# Tuning an antibody Fv against MbcA

The target is MbcA, the mycobacterial cidal antitoxin of Mycobacterium tuberculosis.

Target sequence: MGVNVLASTVSGAIERLGLTYEEVGDIVDASPRSVARWTAGQVVPQRLNKQRLIELAYVADALAEVLPRDQANVWMFSPNRLLEHRKPADLVRDGEYQRVLALIDAMAEGVFV

Starting Fv: VH: QVQLQESGPGLVKPSETLSLTCTVSGFSASKHAMHWVRQAPGKGLEWLGVINPDGSTEYNTPFTSRLTISVDTSKNQFSLKLSSVTAADTAVYYCARASKMAFQHWGQGTLVTVSS VL: EIVLTQSPDFQSVTPKEKVTITCRASQSVSFSLHWYQQKPDQSPKLLIKHITTLDSGIPSRFSGSGSGTDFTLTINSLEAEDAATYYCQQNNSSPITFGQGTKLEIK

Co-folded model of the target and the binder:
């Protein structure tokens, strides 16, 4: 994935979920300054940061189809009983983004969340 | 365009099994959950249960022993069976599909009367 | 089970007036509160999802508000075609539940 595609992907996730650079940084284990540089296309993230950013983008795209922007933001950072009272953001940080996607898919189908 | 159509017998005798189908078009039955909701005449809406894309089901508590929801993906059809019916099961039965958490799509409903 | 209690059960309303229907949940339903309109002999029709978001094609005279356990559907200037029964619904917890309904009639 090229620098411009990654920068666009990060910007899209931020915009779709109303994330701050600090919130993105908390999810991907990076400083807000690093997030800003990635968004501007000036620096390529390290491999793990890049992986987490792509995974966050998948979650952001899925969640935007289900919840309005401000509710999606609250959902990402609120403990969820179906995730052992963990925050969806913390699961993405820990590499468990597929569990978050599965829950979002269930939500979209009107199933319990 | 998403369309849902309920069908089945309008009259069922007490103690027998109520059996309905929901024929869907505009999407694949294998990829979406389907909910069933009923409404007794003059009464409110009551959720019966759901079948998920993986085939798992969840039933409302009063119906767990009597209700079966299933899917036939080759016919693009969902089915509902409710055993041991009584007059209390007289209702209009709807299939419904959610979009973005809410029931965006409803069938027209089919009235089932339980009477001797 | 989360019980949704609507108020009032029934209301007779003059056209062009503001109508307010409440829905109270027995415990928090987070954002998972939706409103439906049902006219006689018709299927329910989605009006509002996630407390405040109007479904496509729903007139702007309808609005929703609330949070947690207390929710409100408002019709700002009632039209004759708004005579119907209105239901709130939650899918925050199993089982999915509906309010008992609020019937609006035109005077």
């Amino acid at each position: 994935m090229g620098v411009n595609v990654l920068a666009s992907t990060v910007s899209g996730a931020i915009e779709r979920l109303g994330l701050t650079y600090e919130e993105v940084g908390d999810i991907v284990d990076a400083s807000p300054r690093s997030v800003a540089r990635w968004t501007a296309g000036q620096v390529v993230p390290q491999r793990l940061n890049k992986q987490r950013l792509i995974e966050l983008a998948y979650v952001a795209d899925a969640l935007a189809e289900v919840l309005p922007r401000d509710q999606a933001n609250v959902w990402m950072f609120s403990p969820n009983r179906l995730l052992e009272h963990r925050k969806p953001a913390d699961l993405v940080r820990d590499g468990e983004y597929q569990r978050v996607l599965a829950l979002i898919d269930a939500m979209a189908e009107g199933v319990f969340v | 365009q998403v369309q849902l159509q309920e069908s089945g017998p309008g009259l069922v005798k007490p103690s027998e099994t109520l059996s309905l189908t929901c024929t869907v078009s505009g999407f694949s039955a294998s990829k979406h959950a389907m909910h069933w909701v009923r409404q007794a005449p003059g009464k409110g809406l009551e959720w019966l249960g759901v079948i998920n894309p993986d085939g798992s089901t969840e039933y409302n508590t009063p119906f767990t022993s009597r209700l079966t929801i299933s899917v036939d993906t080759s016919k693009n059809q969902f089915s509902l069976k409710l055993s041991s019916v009584t007059a209390a099961d007289t209702a209009v039965y709807y299939c419904a599909r959610a979009s973005k958490m809410a029931f965006q799509h409803w069938g027209q409903g089919t009235l089932v009367t339980v009477s001797s | 089970e989360i019980v949704l209690t609507q108020s009032p059960d029934f209301q007779s309303v003059t056209p062009k007036e503001k109508v307010t229907i409440t829905c109270r949940a027995s415990q928090s339903v987070s954002f998972s509160l939706h409103w439906y309109q049902q006219k006689p002999d018709q299927s329910p029709k989605l009006l509002i999802k996630h407390i405040t978001t109007l479904d496509s094609g729903i007139p702007s005279r309808f609005s929703g508000s609330g949070s947690g356990t207390d929710f409100t559907l408002t019709i700002n200037s009632l039209e004759a075609e708004d005579a119907a029964t209105y239901y709130c619904q939650q899918n925050n917890s199993s089982p999915i539940t509906f309010g008992q309904g609020t019937k609006l009639e035109i005077k």

Antibody residues are marked HC (heavy chain) or LC (light chain), and unmarked residues belong to MbcA. Numbering runs sequentially along each chain.

The site spans Glu65 to Trp75, Arg81, and the tail from Ala106 to Val113. At the start, the heavy chain surrounds Glu109, the light chain reaches Gln71 and Val74, and both meet Phe112.

All structures and outcomes here are computed, so experiments could tell a different story. Each round alters the best design so far, called the template.

## Round 1: threonine, phenylalanine and methionine in place of HC Ala98, HC Ser99 and HC Lys100

Problem: HC Ala98 rests on Glu109, and HC Ser99 grazes Ala108. HC Lys100 lies against Glu65 and Val66 and shares a backbone hydrogen bond with Ala108. How does the rebuilt loop fare?

Solution: Predicted affinity decreases sharply. No reliable pose emerges, so contacts cannot identify the cause.

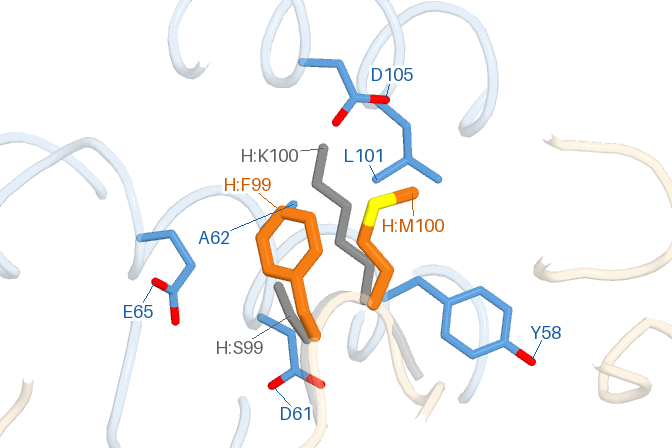
HC Met100 and HC Phe99 near Glu65 and Asp105, with the old binder overlaid on the new pose (old side chains gray, new orange, target blue). These views use one predicted model apiece and draw its polar contacts as dashes; some don't hold up in repeat predictions, and the text doesn't count them.

## Round 2: tryptophan in place of HC Ser99, asparagine in place of LC Phe31

Problem: The serine only brushes Ala108, while the phenylalanine covers Gln71 and Val74. What comes of adding one aromatic side chain and removing another?

Solution: This is a far poorer predicted binder, with an uncertain pose. Crowding at HC 99 or lost packing at LC 31 could be responsible.

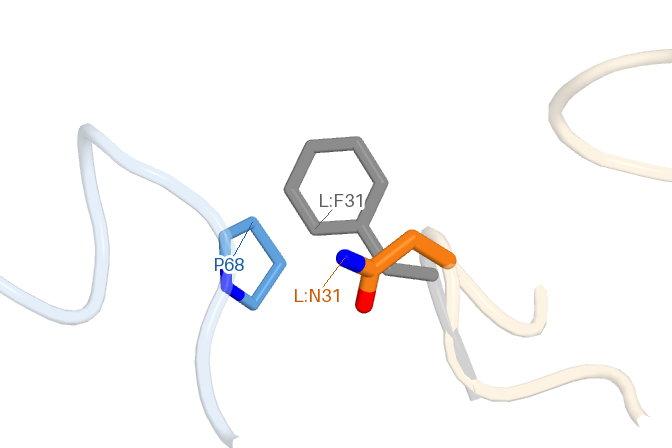
Asparagine in place of LC Phe31 near Pro68, with the old binder overlaid.

## Round 3: aspartate, glutamate and glycine in place of HC Lys31, LC Ser93 and LC Ser94

Problem: HC Lys31 skims Glu109, LC Ser93 skims Arg81 and Phe112, and LC Ser94 sits against Phe112. Does more negative charge suit the site?

Solution: Predicted affinity increases, and all three changes enter the template. LC Glu93 packs against Arg81 and forms a salt bridge with it, a plausible source of the gain, though it is not tested alone. HC Asp31 and LC Gly94 make little contact.

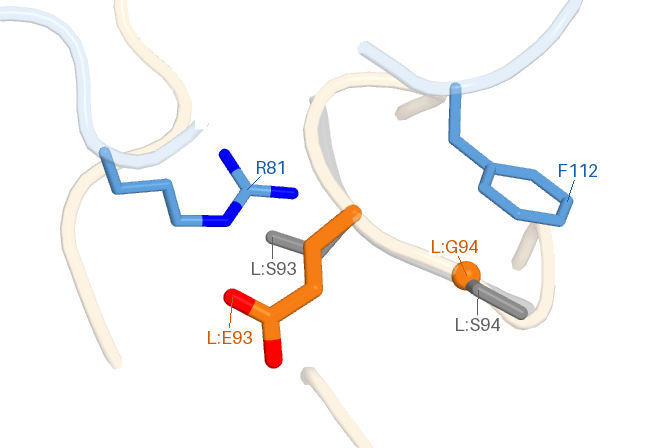
Glutamate and glycine in place of LC Ser93 and LC Ser94, beside Arg81 and Phe112.

## Round 4: tryptophan, phenylalanine and glycine in place of HC Ser99, LC Thr53 and LC Glu93

Problem: The serine and threonine hardly reach Ala108 and Pro68, respectively, while the glutamate pairs with Arg81. Are two aromatics worth a salt bridge?

Solution: The calculation strongly disfavors the trade and finds no convincing pose. Glycine cannot pair with arginine, and tryptophan may again be too bulky.

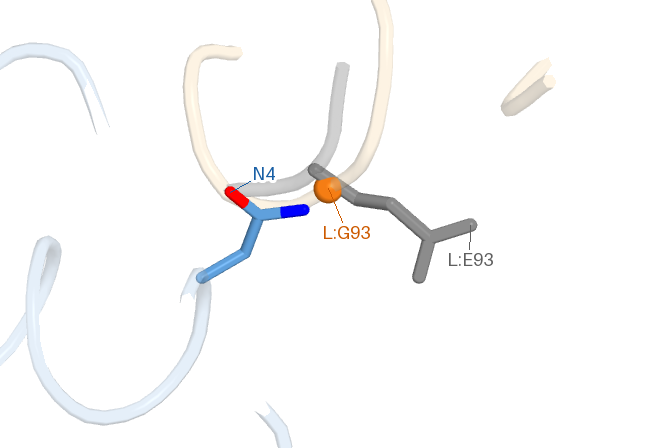
Glycine in place of LC Glu93 near Asn4, with the old binder overlaid.

## Round 5: serine in place of HC His35, leucine in place of LC Phe31

Problem: The histidine hydrogen-bonds to the Glu109 backbone, and the phenylalanine contacts Gln71 and Val74. What do smaller side chains do?

Solution: The variant is predicted to bind much worse, and its placement is unclear. Serine may be too short for the hydrogen bond, and leucine lacks the ring's flat face.

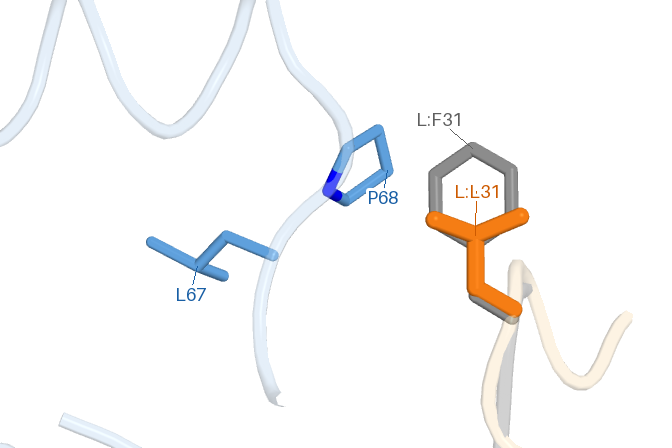
Leucine in place of LC Phe31 near Leu67 and Pro68, with the old binder overlaid.

## Round 6: leucine, alanine and tryptophan in place of HC Val50, HC Met101 and LC Phe31

Problem: HC Val50 grazes Val111, and LC Phe31 covers Gln71 and Val74. HC Met101 contacts Val66 and Met107 while its backbone bonds to Ala108. Does redistributing bulk help?

Solution: Predicted affinity probably decreases, so the template stays. HC Leu50 reaches Val111 and LC Trp31 keeps both partners, but HC Ala101 retains only the backbone bond. The LC Glu93 salt bridge also disappears, which may outweigh the new packing.

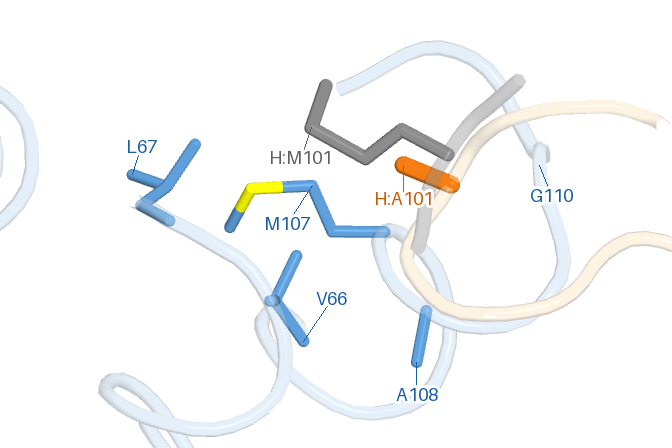
Alanine in place of HC Met101, with Val66, Met107 and Ala108.

## Round 7: histidine, glycine and tyrosine in place of HC Glu58, HC Met101 and LC Asn92

Problem: The glutamate touches Phe112, the methionine touches Val66 and Met107, and the asparagine's backbone bonds to Arg81. What follows from adding two rings and deleting a side chain?

Solution: The result is a better predicted binder and becomes the template. HC His58 stays on Phe112, and HC Gly101 keeps just the backbone bond to Ala108. LC Tyr92 preserves its Arg81 bond, packs against that residue and adds a backbone bond to Val113. The gain may come from these additions or from glycine easing a tight fit.

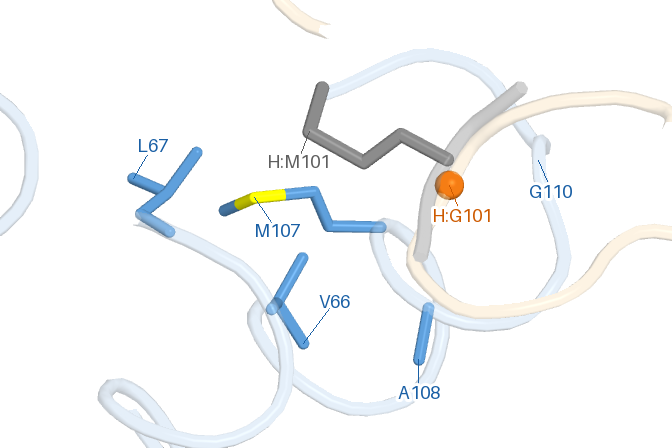
Glycine in place of HC Met101, with Val66, Met107 and Ala108.

## Round 8: methionine, serine and glutamine in place of HC Gly101, LC Thr52 and LC Glu93

Problem: The glycine bonds to Ala108, the threonine brushes Gln71, and the glutamate pairs with Arg81. How does methionine's return work in this company?

Solution: Predicted affinity decreases steeply, and the pose shifts. HC Met101 regains Val66 and Met107 but loses the Ala108 bond. The salt bridge goes, as do hydrogen bonds from HC His32 and HC Ala33 to Glu109. The packing apparently cannot repay these polar losses.

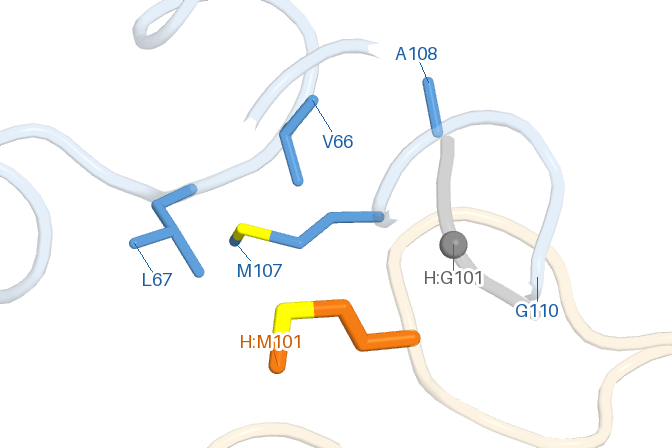
Methionine in place of HC Gly101, with Val66, Met107 and Ala108.

## Round 9: isoleucine in place of HC His58 and LC His50, tyrosine in place of HC Ser99

Problem: HC His58 meets Phe112, and HC Ser99 skims Ala108. LC His50 lies on Val66 and Leu67, its backbone bonded to Gln71. Do greasier residues fit?

Solution: They are heavily disfavored by the calculation, leaving no dependable pose. An aromatic at HC 99 is again a suspect, as is the loss of either histidine.

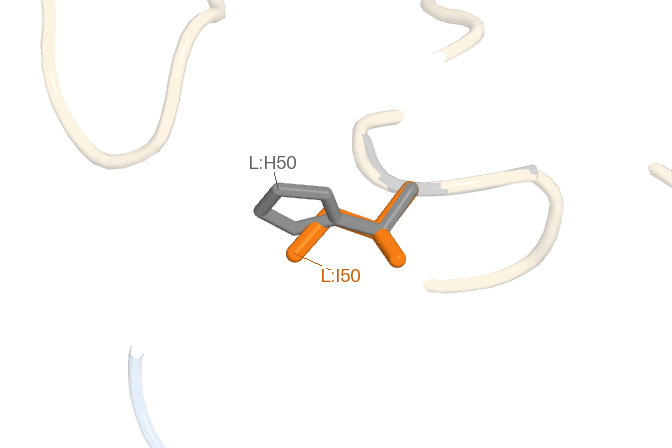
Isoleucine in place of LC His50, with the old binder overlaid and no target residue close enough to draw.

## Round 10: glutamate, tyrosine and alanine in place of HC Asn52, HC His58 and HC Gly101

Problem: The asparagine scarcely reaches Val111, the histidine rests on Phe112, and the glycine bonds to Ala108. Does a little extra size matter?

Solution: Predicted affinity is about unchanged, and the template stands. HC Glu52 gains Val111, HC Tyr58 keeps Phe112, and HC Ala101 adds Met107. The contacts do not explain why no benefit follows.

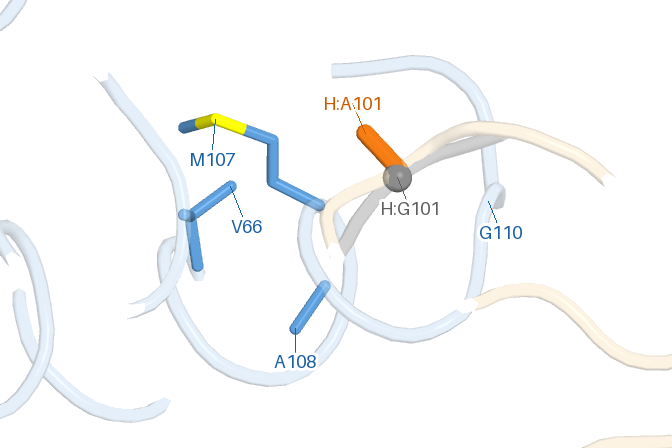
Alanine in place of HC Gly101, with Val66, Met107 and Ala108.

## Round 11: tryptophan in place of HC Lys100, histidine in place of LC Phe31

Problem: In this template the lysine only grazes Glu65, Val66 and Ala108, while the phenylalanine still covers Gln71 and Val74. What do new rings offer?

Solution: A much poorer predicted binder results, without a trustworthy pose. Losing a positive charge near Glu65 may hurt, as may the more polar ring at LC 31.

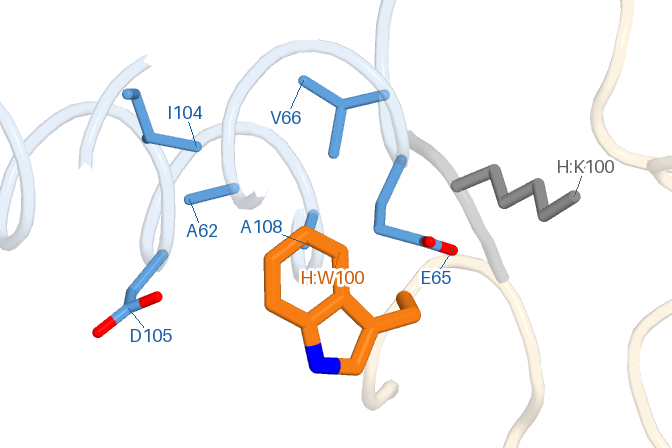
Tryptophan in place of HC Lys100, with Glu65, Val66 and Asp105.

## Round 12: valine, tyrosine and tryptophan in place of HC Gly101, LC Phe31 and LC Gly94

Problem: HC Gly101 bonds to Ala108, LC Phe31 contacts Gln71 and Val74, and LC Gly94 brushes Phe112. Is there room to grow?

Solution: The design is predicted to bind far worse and cannot be placed reliably. Crowding where either glycine sat is a reasonable guess.

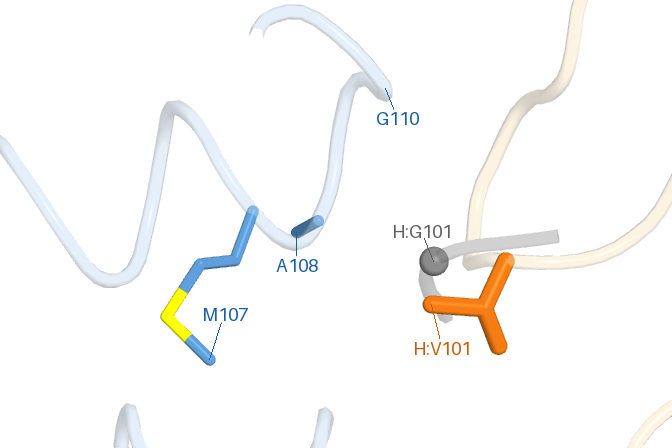
Valine in place of HC Gly101, with Met107, Ala108 and Gly110.

## Round 13: tyrosine, glutamate and alanine in place of HC His58, HC Ser99 and HC Gly101

Problem: The histidine touches Phe112, while the serine skims Ala108 and the glycine bonds to it. How does an acidic residue in this loop fare?

Solution: The calculation has no clear preference, so the template is kept. HC Tyr58 holds Phe112, HC Ala101 adds Met107, and HC Glu99 hardly touches Ala108. LC Phe31 gains Leu67 and Trp75 while LC Tyr92 loses its Arg81 packing, so the effects may cancel.

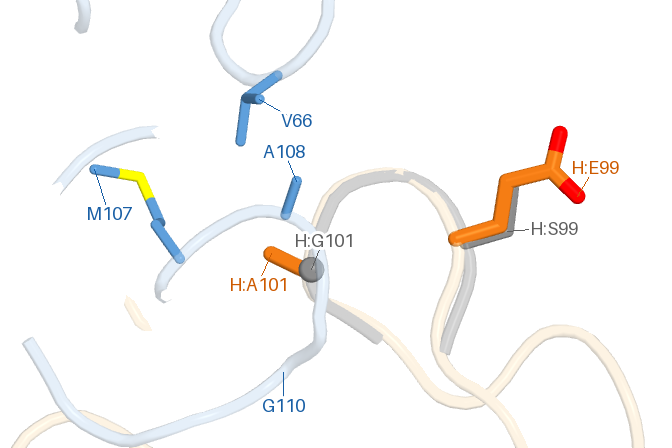
Alanine and glutamate in place of HC Gly101 and HC Ser99, with Met107 and Ala108.

## Round 14: isoleucine, tryptophan and asparagine in place of HC His35, LC Asn91 and LC Ile96

Problem: HC His35 bonds to the backbone of Glu109, and LC Asn91 to those of Gly110 and Val113. LC Ile96 lies against Phe112. What if polar and nonpolar roles are swapped?

Solution: Predicted affinity decreases greatly, with no settled pose. The swap probably spoils both hydrogen bonding and packing around the target's tail.

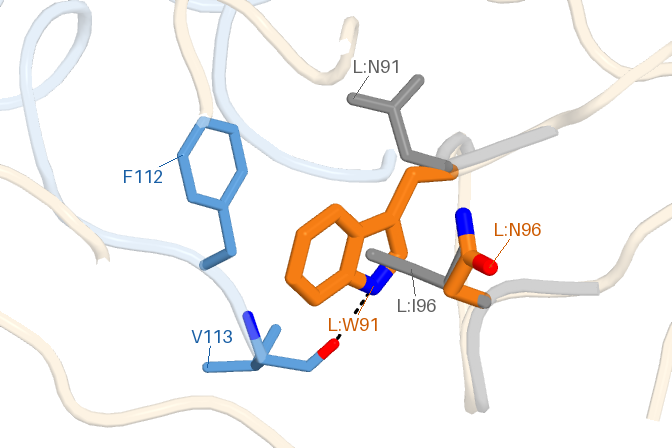
Tryptophan and asparagine in place of LC Asn91 and LC Ile96 near Phe112 and Val113, with the old binder overlaid.

## Round 15: isoleucine in place of HC Met34, glutamine in place of HC Asn52

Problem: The methionine has no consistent target contact, and the asparagine just brushes Val111. Do two conservative changes register?

Solution: The pair is favored by the calculation and joins the template. HC Gln52 packs against Val111, while HC Ile34 makes no steady contact. Glutamate also reaches Val111 in round 10 without a gain, so a neutral side chain may matter, or the isoleucine may help indirectly.

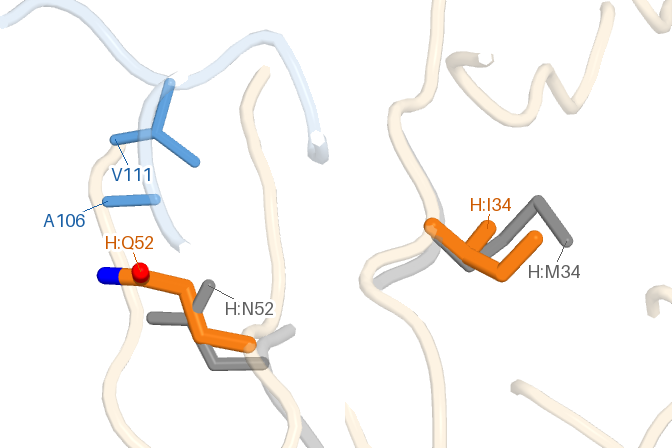
Glutamine and isoleucine in place of HC Asn52 and HC Met34, with Ala106 and Val111.

## Round 16: valine in place of HC His35, histidine in place of HC Lys100

Problem: HC His35 bonds to the Glu109 backbone and touches Gly110, while HC Lys100 rests on Glu65. How do the replacements compare?

Solution: They give a far poorer predicted binder whose pose is uncertain. Valine's side chain cannot hydrogen-bond, and the mostly neutral histidine may suit Glu65 less well.

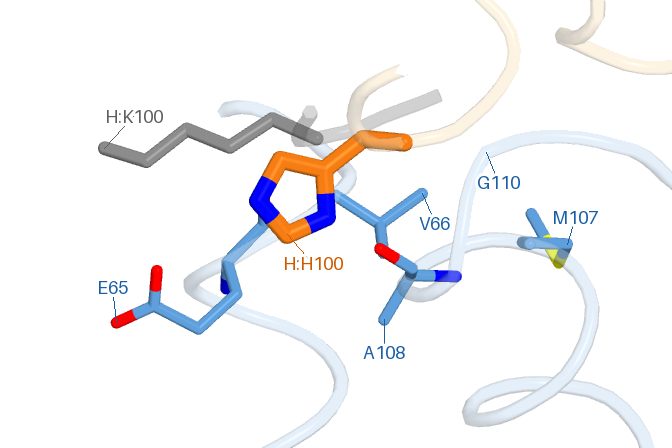
Histidine in place of HC Lys100, with Glu65, Val66 and Ala108.

## What MbcA wants from a binder

The best design is the round 15 template, predicted to bind far better than the start. It carries HC Asp31, HC Ile34, HC Gln52, HC His58, HC Gly101, LC Tyr92, LC Glu93 and LC Gly94.

Final Fv: VH: QVQLQESGPGLVKPSETLSLTCTVSGFSASDHAIHWVRQAPGKGLEWLGVIQPDGSTHYNTPFTSRLTISVDTSKNQFSLKLSSVTAADTAVYYCARASKGAFQHWGQGTLVTVSS VL: EIVLTQSPDFQSVTPKEKVTITCRASQSVSFSLHWYQQKPDQSPKLLIKHITTLDSGIPSRFSGSGSGTDFTLTINSLEAEDAATYYCQQNYEGPITFGQGTKLEIK

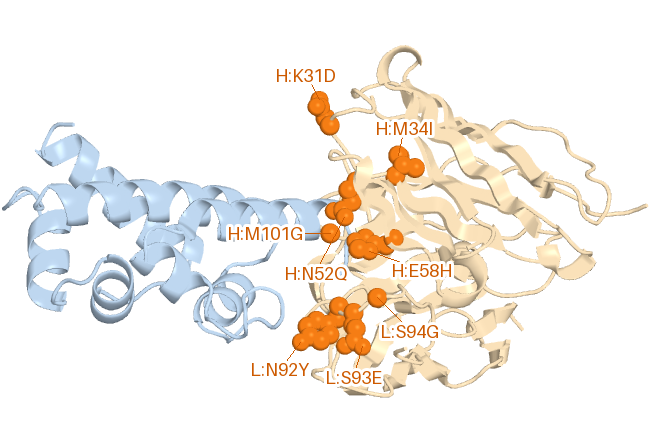
The final complex, with MbcA pale blue, the Fv pale orange and changed side chains as orange spheres.

The predictions favor a hydrogen-bonded grip on the target's tail. HC His32, HC Ala33 and HC His35 hold Glu109, LC Asn91 holds Gly110, and a small residue at HC 101, glycine or alanine, bonds to Ala108. Around these, HC Gln52 meets Val111, and rings and hydrophobic side chains (HC Trp47, HC His58 and LC Ile96) enclose Phe112.

Beyond the tail, they favor lysine at HC 100 beside Glu65, phenylalanine at LC 31 over Gln71 and Val74, and histidine at LC 50 on Val66 and Leu67. Arg81 bonds to the LC Tyr92 backbone. Glutamate at LC 93 also appears useful, although its salt bridge is not among the final modelled contacts.

The calculation disfavors designs with aromatics at HC 99 or replacements for HC His35, HC Lys100 or LC Phe31. Since every round combines changes, these patterns do not prove the effect of any single residue.